Engineer: A phenylalanine on one of the target's helices stands out at this site, with loops and charged residues nearby. The target is a DUF985 domain-containing protein: MASSTEPAGIADSVPAAAKALIDRLGLEGHREGGFFRRVYESDAKIEGDLTPGAYAGGPRHVMTHIFFLLTRGQVSHLHKIASDELWHFYGGDPLTVVEADPKTGSVLETTIGREVAAPFHAVPAGKWFGARAEGEWSLVGCTVAPGFDFADFVLADRATAERELGAELAAHPAIAPLVPQ

The starting design is a 74-residue minibinder: MKDEIYDEFLELFRLIKNVKDAGEAEEYLVKLYKVFDELVEIGDDDEADYNNLKIKLEYLEDEVEKLIEKEAKQ

Here is the predicted structure of the unmutated complex.
Amino acid sequence: MASSTEPAGIADSVPAAAKALIDRLGLEGHREGGFFRRVYESDAKIEGDLTPGAYAGGPRHVMTHIFFLLTRGQVSHLHKIASDELWHFYGGDPLTVVEADPKTGSVLETTIGREVAAPFHAVPAGKWFGARAEGEWSLVGCTVAPGFDFADFVLADRATAERELGAELAAHPAIAPLVPQ
Amino acid sequence: MKDEIYDEFLELFRLIKNVKDAGEAEEYLVKLYKVFDELVEIGDDDEADYNNLKIKLEYLEDEVEKLIEKEAKQ
């Protein structure tokens, strides 16, 4: 079972059902973790200066939407963006969105899924957040408004997490696994 | 000065995302590498700042490569 490269970025640990979804939906690997593809972006755009100090580098689509798939052993690493991000459960095992708030010192874990309290969670703009699949794989949609642009993306590595969150919060059991080494 | 150089980096980000011509995209990428090197040199050795700049650089490299490959097939 020596599939090493094609799907070149898909590890042998990825379940067969997830591999089928990746192929059918045309998902690509992501440095943040998981597999994704942008599937919708508004034709309408808003100017990047609607919020002072945010949205540098030009206008943004009113909204964007991706498919995002996360498998066991993968995480959406801790990151921050300038827009709200909505996480919609589509299928598979439940997925937990994790938010860290350095101002309150709190961690919020919200599990979305078919048989849990809600199939959806909204992460407000400016929060540090990430996610984990609770089982073998989870397929979600991520809607970002104003639309996602890598110009707004900030990834937390260990140094950033400790600086931005403080050592204790960065070491929190729900946060630490989301911080790239 | 660092803010101004970073604004130039973001402007190239915008230009590369909207470019349709592979030759023009390659020219933008050359300028992007120059601006990236400048940002790294004047940085305060913050590993997080470098890693985030590199993520953005790699994304733009991939976008330019996709455009070049698409044009070469035509």

Analyst: Every structure and outcome here comes from a prediction model, with no assay behind it. That phenylalanine is the target's F150, and the binder faces the site with helices 1 and 3. Each mutant is compared with the template, the best design so far.

Engineer: What does R14K do? Binder R14, on helix 1, rests against target G58.

Analyst: Predicted binding is about the same, so the template stays. Lysine touches target G57 and G58, and either long, positive side chain seems to serve.

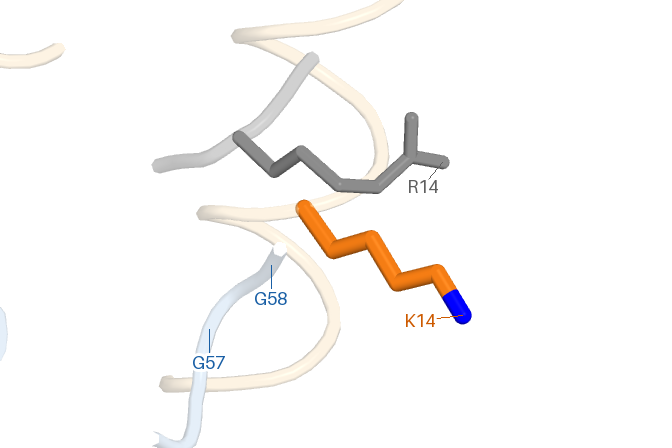
R14K beside target G57 and G58, with the old side chain gray, the new one orange and target residues blue. Only one of the repeated predictions is pictured each time, with dashes for its possible hydrogen bonds; some don't hold up in repeat predictions, and the text doesn't count them.

Engineer: And K56E? This helix 3 lysine contacts target A151 and hydrogen-bonds to the backbone of F153.

Analyst: The predicted effect is negative, and the model cannot place the mutant reliably. Glutamate cannot donate a hydrogen bond to a backbone carbonyl, which may be why. K56 stays.

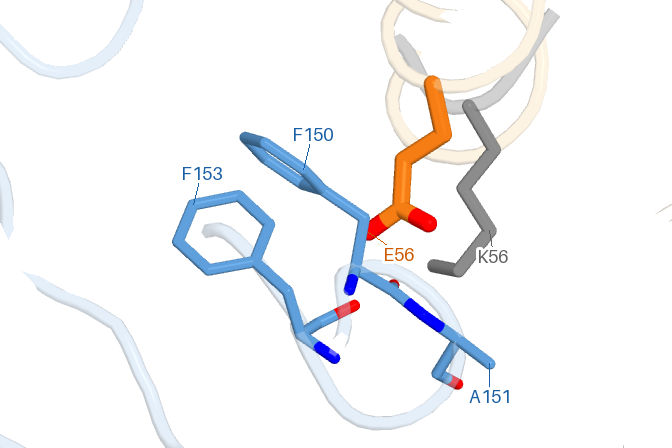
K56E overlaid on the template's pose, with target F150, A151 and F153.

Engineer: Binder F13, on helix 1, lies against target F150 and A151. What about F13W?

Analyst: Predicted binding is stronger, and this becomes the template. Tryptophan keeps both contacts, adds target G57 and D149, and hydrogen-bonds to D149. The broader ring and its NH donor probably both help.

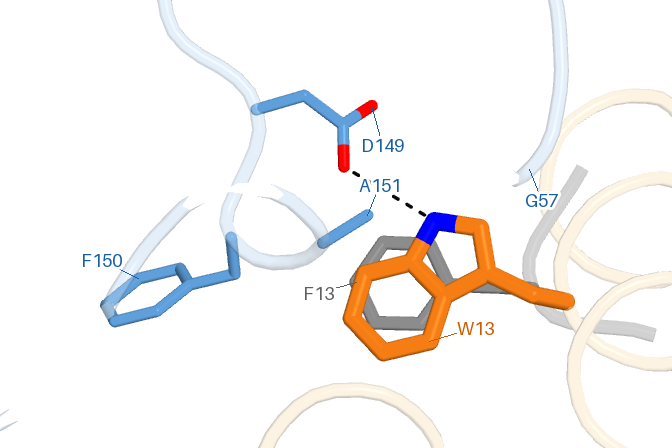
F13W with target G57, D149, F150 and A151.

Engineer: Does D3E matter? Binder D3, early in helix 1, has no lasting contact with the target.

Analyst: It is predicted to be harmless, without any gain. Glutamate keeps the charge and finds no partner either, so D3 stays.

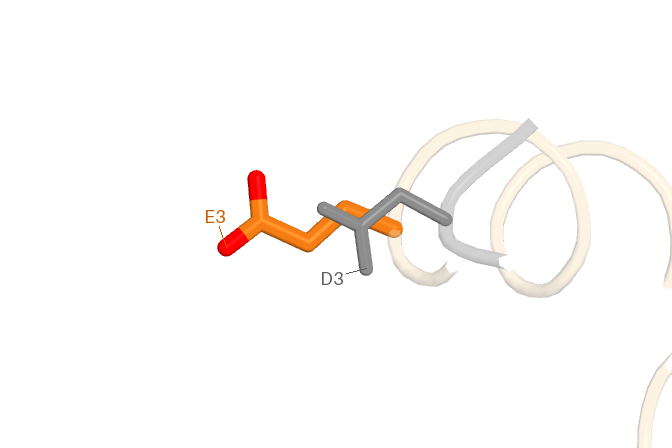
D3E, with no target residue close enough to show.

Engineer: Binder E69, late in helix 3, also lacks a steady partner. How does E69A fare?

Analyst: The predicted effect is neutral, and the template stands. Alanine forms no stable contact, and the charge seems dispensable.

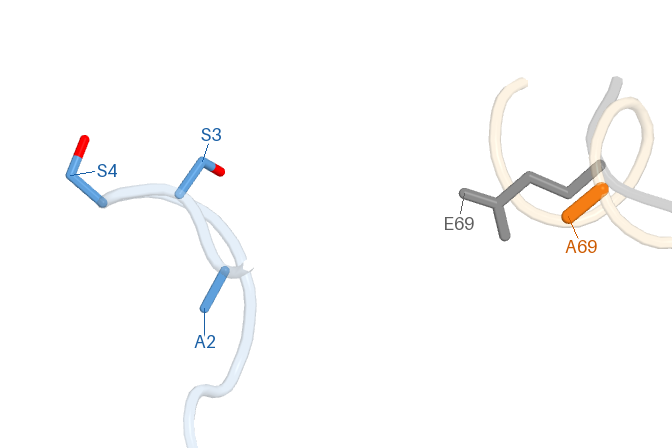
E69A near target A2, S3 and S4.

Engineer: And reversing that unpaired charge with E69R?

Analyst: Predicted binding is again essentially unchanged. With acidic, small and basic residues equally unengaged, this position appears to contribute little. E69 remains.

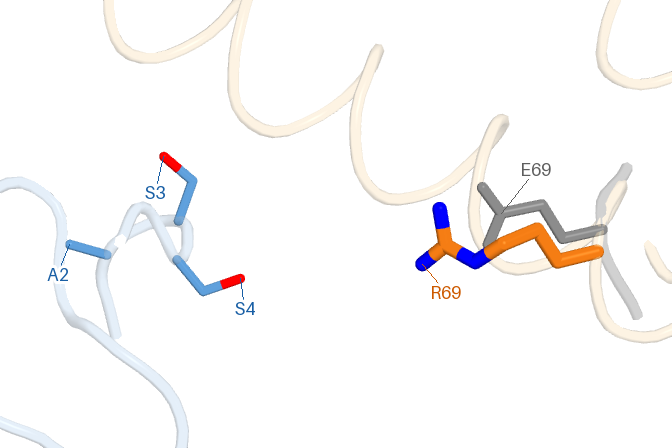
E69R near target A2, S3 and S4.

Engineer: What about W13V? The binder's tryptophan touches target G57, D149, F150 and A151, with a hydrogen bond to D149.

Analyst: This is expected to be a much weaker binder, and no dependable pose emerges. Valine is presumably too short to cover that surface, and its side chain cannot hydrogen-bond. W13 stays.

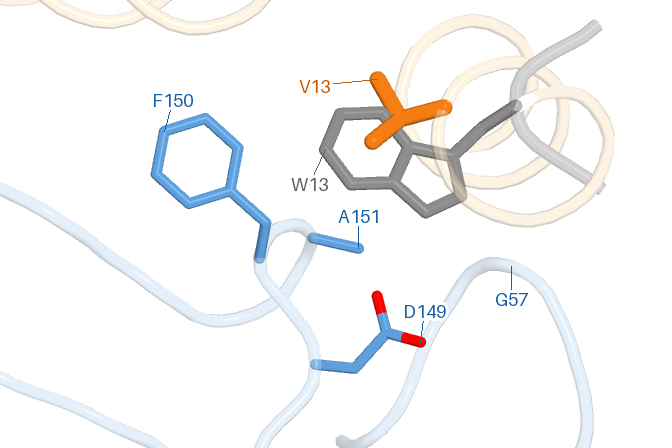
W13V with target G57, D149, F150 and A151.

Engineer: One helical turn away, binder L10 now rests on target A56 and G57. What does L10F do?

Analyst: Predicted binding is much stronger, giving a new template. Phenylalanine keeps those contacts and reaches target A151. Alanine and glycine leave a shallow surface that a flat ring probably covers better than leucine does.

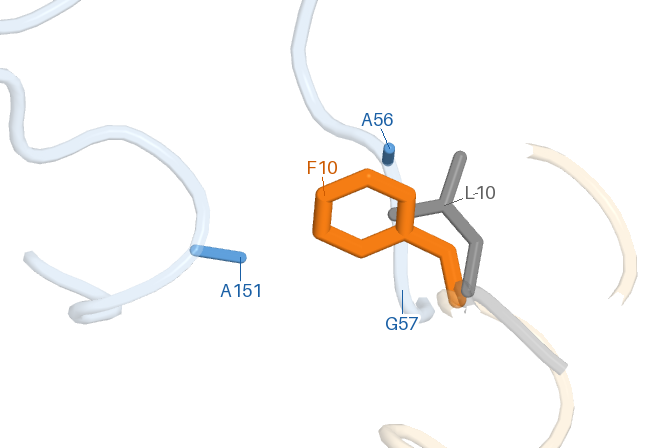
L10F with target A56, G57 and A151.

Engineer: On helix 3, binder N52 touches target V154 and hydrogen-bonds to T160 and the L155 backbone. How about N52Y?

Analyst: It is far less likely to bind, by the model, which finds no convincing placement. A bulky, rigid ring probably cannot fit while preserving those bonds. The template is unchanged.

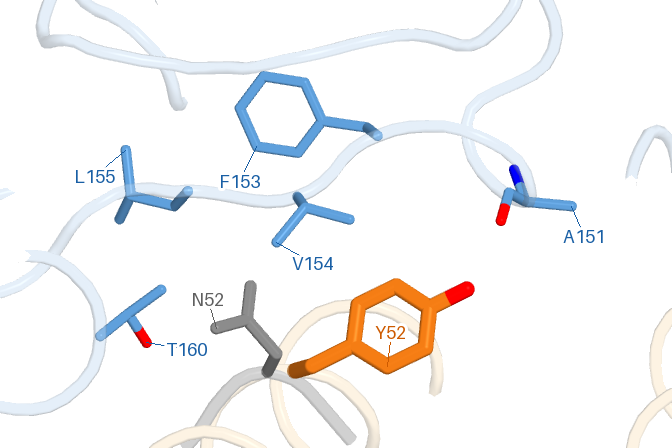
N52Y overlaid on the template's pose, with target A151, F153, V154, L155 and T160.

Engineer: And N52Q, at that same hydrogen-bonding position?

Analyst: It is predicted to be helpful and joins the template. Glutamine has the same partners as asparagine, so the contacts do not explain the gain. Its extra length may ease the bonding geometry.

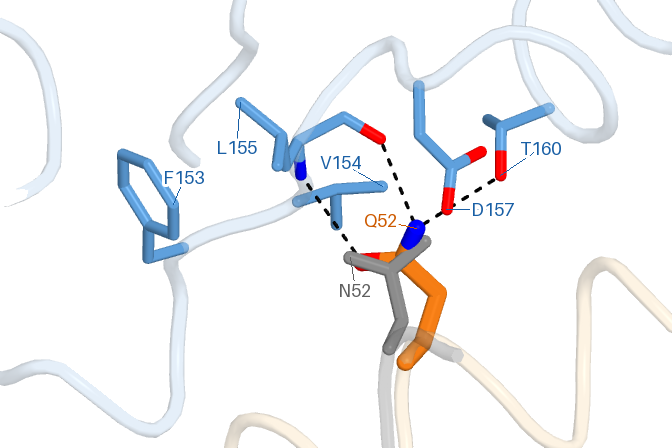
N52Q with target F153, V154, L155, D157 and T160.

Engineer: Binder A48, on helix 3, sits against target A159 and T160. What happens with A48L?

Analyst: Predicted binding is weaker, so alanine stays. Leucine holds no steady contact. Binder D46 also loses its salt bridge to target R163, while binder E47 and W13 lose target A159 and G57 respectively. The added bulk may shift the whole binder.

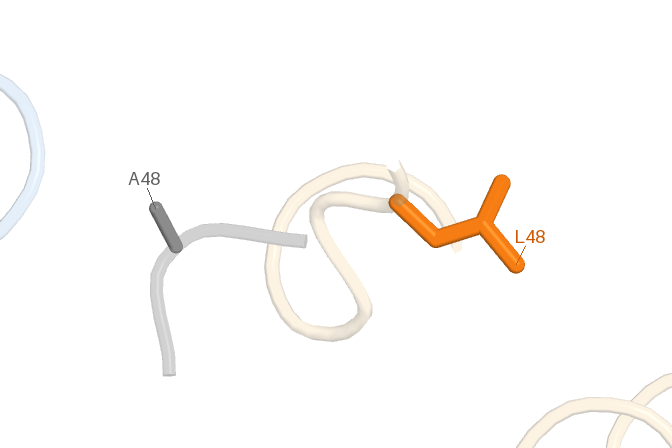
A48L with the earlier binder overlaid on the new pose and no target residue close enough to show.

Engineer: What of D62E? Binder D62, on helix 3, has no consistent target partner in this template.

Analyst: The predicted effect is neutral. The longer acid gains no contact, and D62 remains.

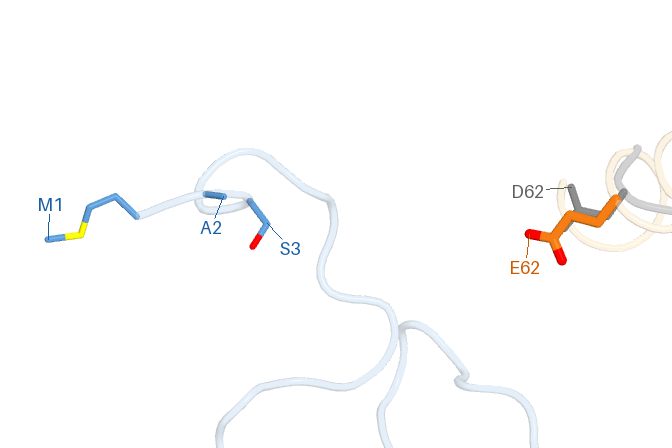
D62E near target M1, A2 and S3.

Engineer: How does D46P/E47W/Q52N/D62S fare? The binder's loop residue D46 pairs with target R163, E47 touches A159, Q52 engages V154, L155 and T160, and D62 is unpaired.

Analyst: Predicted binding is far weaker, and none is kept. Binder P46, W47 and S62 have no steady contacts, while N52 holds target V154 and L155 but lacks the T160 bond. Binder D49 also loses target R163. Losing both salt bridges and undoing N52Q plausibly outweigh new contacts elsewhere, though the four mutations cannot be separated.

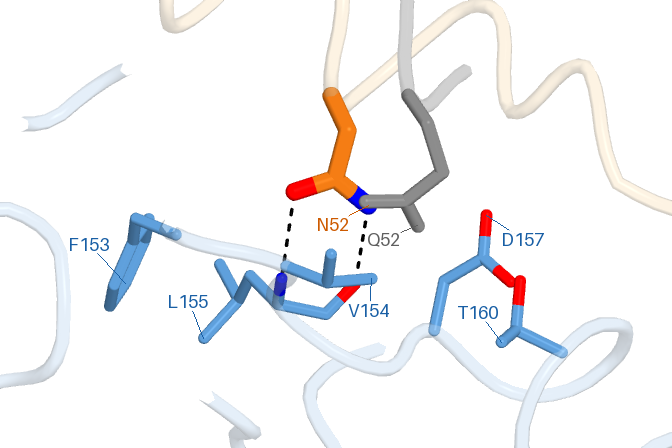
Q52N with target F153, V154, L155, D157 and T160.

Engineer: Binder I55, on helix 3, nestles against target F150 and L155. What about I55V?

Analyst: It is predicted to be harmful, so I55 stays. Valine, one carbon smaller, keeps target F150 but misses L155, probably leaving this hydrophobic patch underfilled.

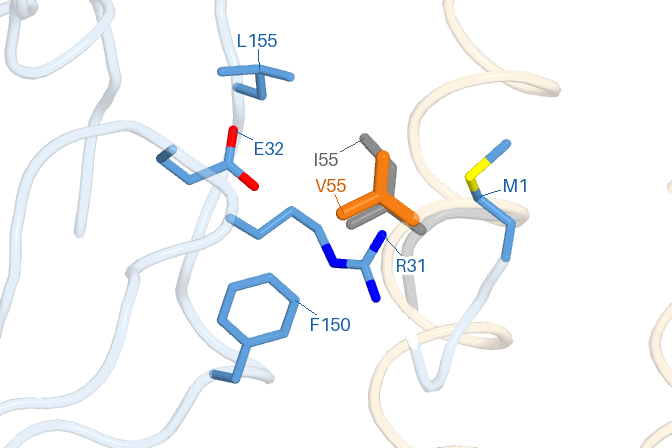
I55V with target M1, R31, E32, F150 and L155.

Engineer: And E26Q/L32M/I55L/K70R? Binder I55 touches target F150 and L155, while E26 and L32 on helix 2 and K70 on helix 3 have no regular target contact.

Analyst: This is expected to be a stronger binder, and all four enter the template. Binder L55 reaches target F153 as well as F150 and L155, and the other three remain unengaged. Binder K56 gains target F150 and K66 pairs with target E28, although binder E47 and N51 lose contacts. Leucine's fit is a plausible cause, but no mutant isolates it.

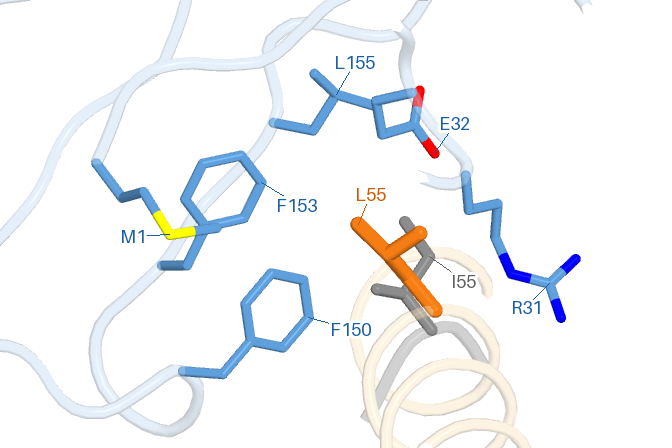
I55L with target M1, R31, E32, F150, F153 and L155.

Engineer: What about F10L/W13Y/L55F/D62H? Binder F10 covers target A56, G57 and A151, and W13 touches G57, F150 and A151 while bonding to D149. Binder L55 meets target F150, F153 and L155, and D62 now pairs with R31.

Analyst: The predicted effect is strongly negative, so the template holds. Binder L10 keeps only target A56. Y13 bonds to target D149 and the A151 backbone but loses G57 and F150. Binder F55 adds target R31, while H62 loses that salt bridge. Reduced coverage by helix 1 is a likely contributor, given the earlier single mutations, but the blame may be shared.

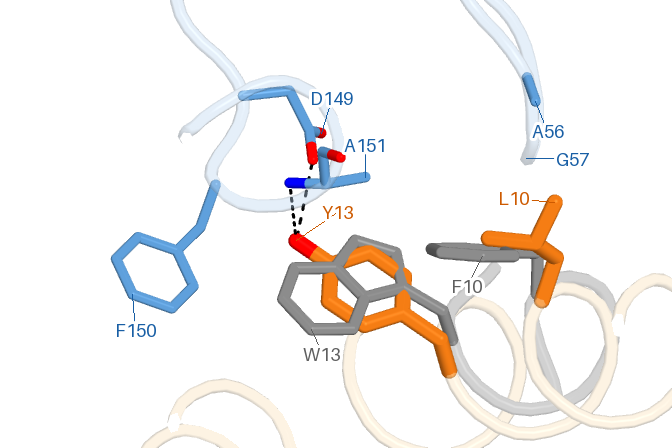
W13Y and F10L with target A56, G57, D149, F150 and A151.

Engineer: How about A48M/D49E/L55F/E58I, all on helix 3? Binder A48 touches target A159 and T160, D49 pairs with R163, L55 meets F150, F153 and L155, and E58 only grazes R31.

Analyst: It is less likely to bind, by the model, and is set aside. Binder M48 touches target T160 and R163, E49 loses the salt bridge, F55 keeps only L155, and I58 leans on R31. Larger side chains may disturb the helix's seating, but none can be singled out.

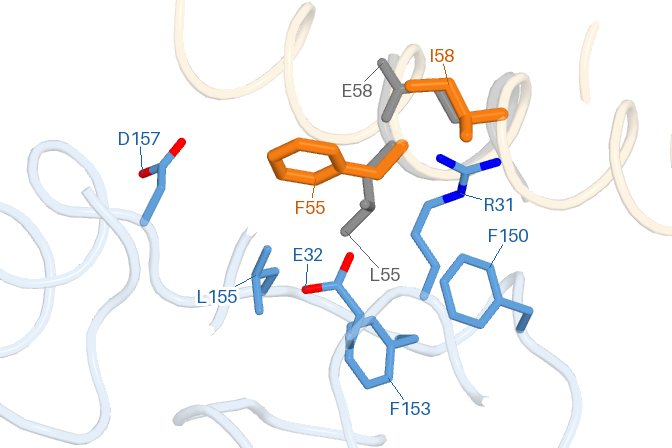
L55F and E58I with target R31, E32, F150, F153, L155 and D157.

Engineer: Which design comes out best overall?

Analyst: The one carrying L10F/F13W/E26Q/L32M/N52Q/I55L/K70R. Its predicted binding is far stronger than the starting design's, and the model is confident in its interface. Its sequence is: MKDEIYDEFFELWRLIKNVKDAGEAQEYLVKMYKVFDELVEIGDDDEADYNQLKLKLEYLEDEVEKLIEREAKQ

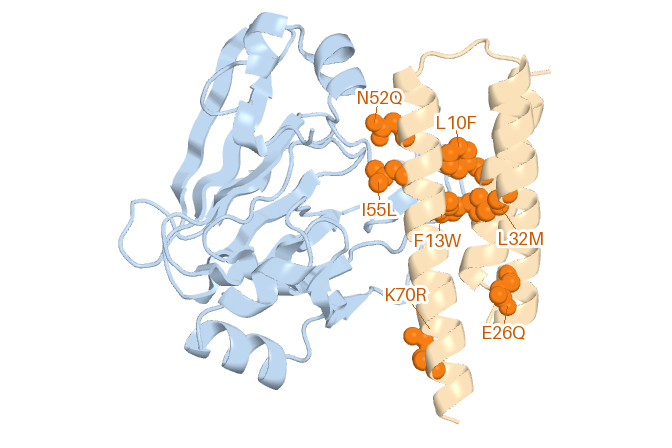
The final complex, with the target pale blue, the binder pale orange and side chains that differ from the start as orange spheres.

Engineer: So what does this target want from a binder?

Analyst: The predictions favor large aromatics on helix 1: phenylalanine at 10 over target A56, G57 and A151, and tryptophan at 13 against target F150, bonding to D149. On helix 3 they favor alanine at 48, glutamine at 52 for target T160 and the L155 backbone, leucine or isoleucine at 55 for the hydrophobic patch, and lysine at 56 for the F153 backbone.

Binder Y59 also rests on target F150. Modelled salt bridges surround this core: binder K17 to target D149, D46 and D49 to R163, D62 to R31, and K66 to E28. None of those bridges is tested by removing it alone.

The substitutions tried at binder positions 3, 14 and 69 make little predicted difference. The predictions argue against shrinking 13 or 55 to valine, adding bulk at 48, and placing tyrosine at 52 or glutamate at 56.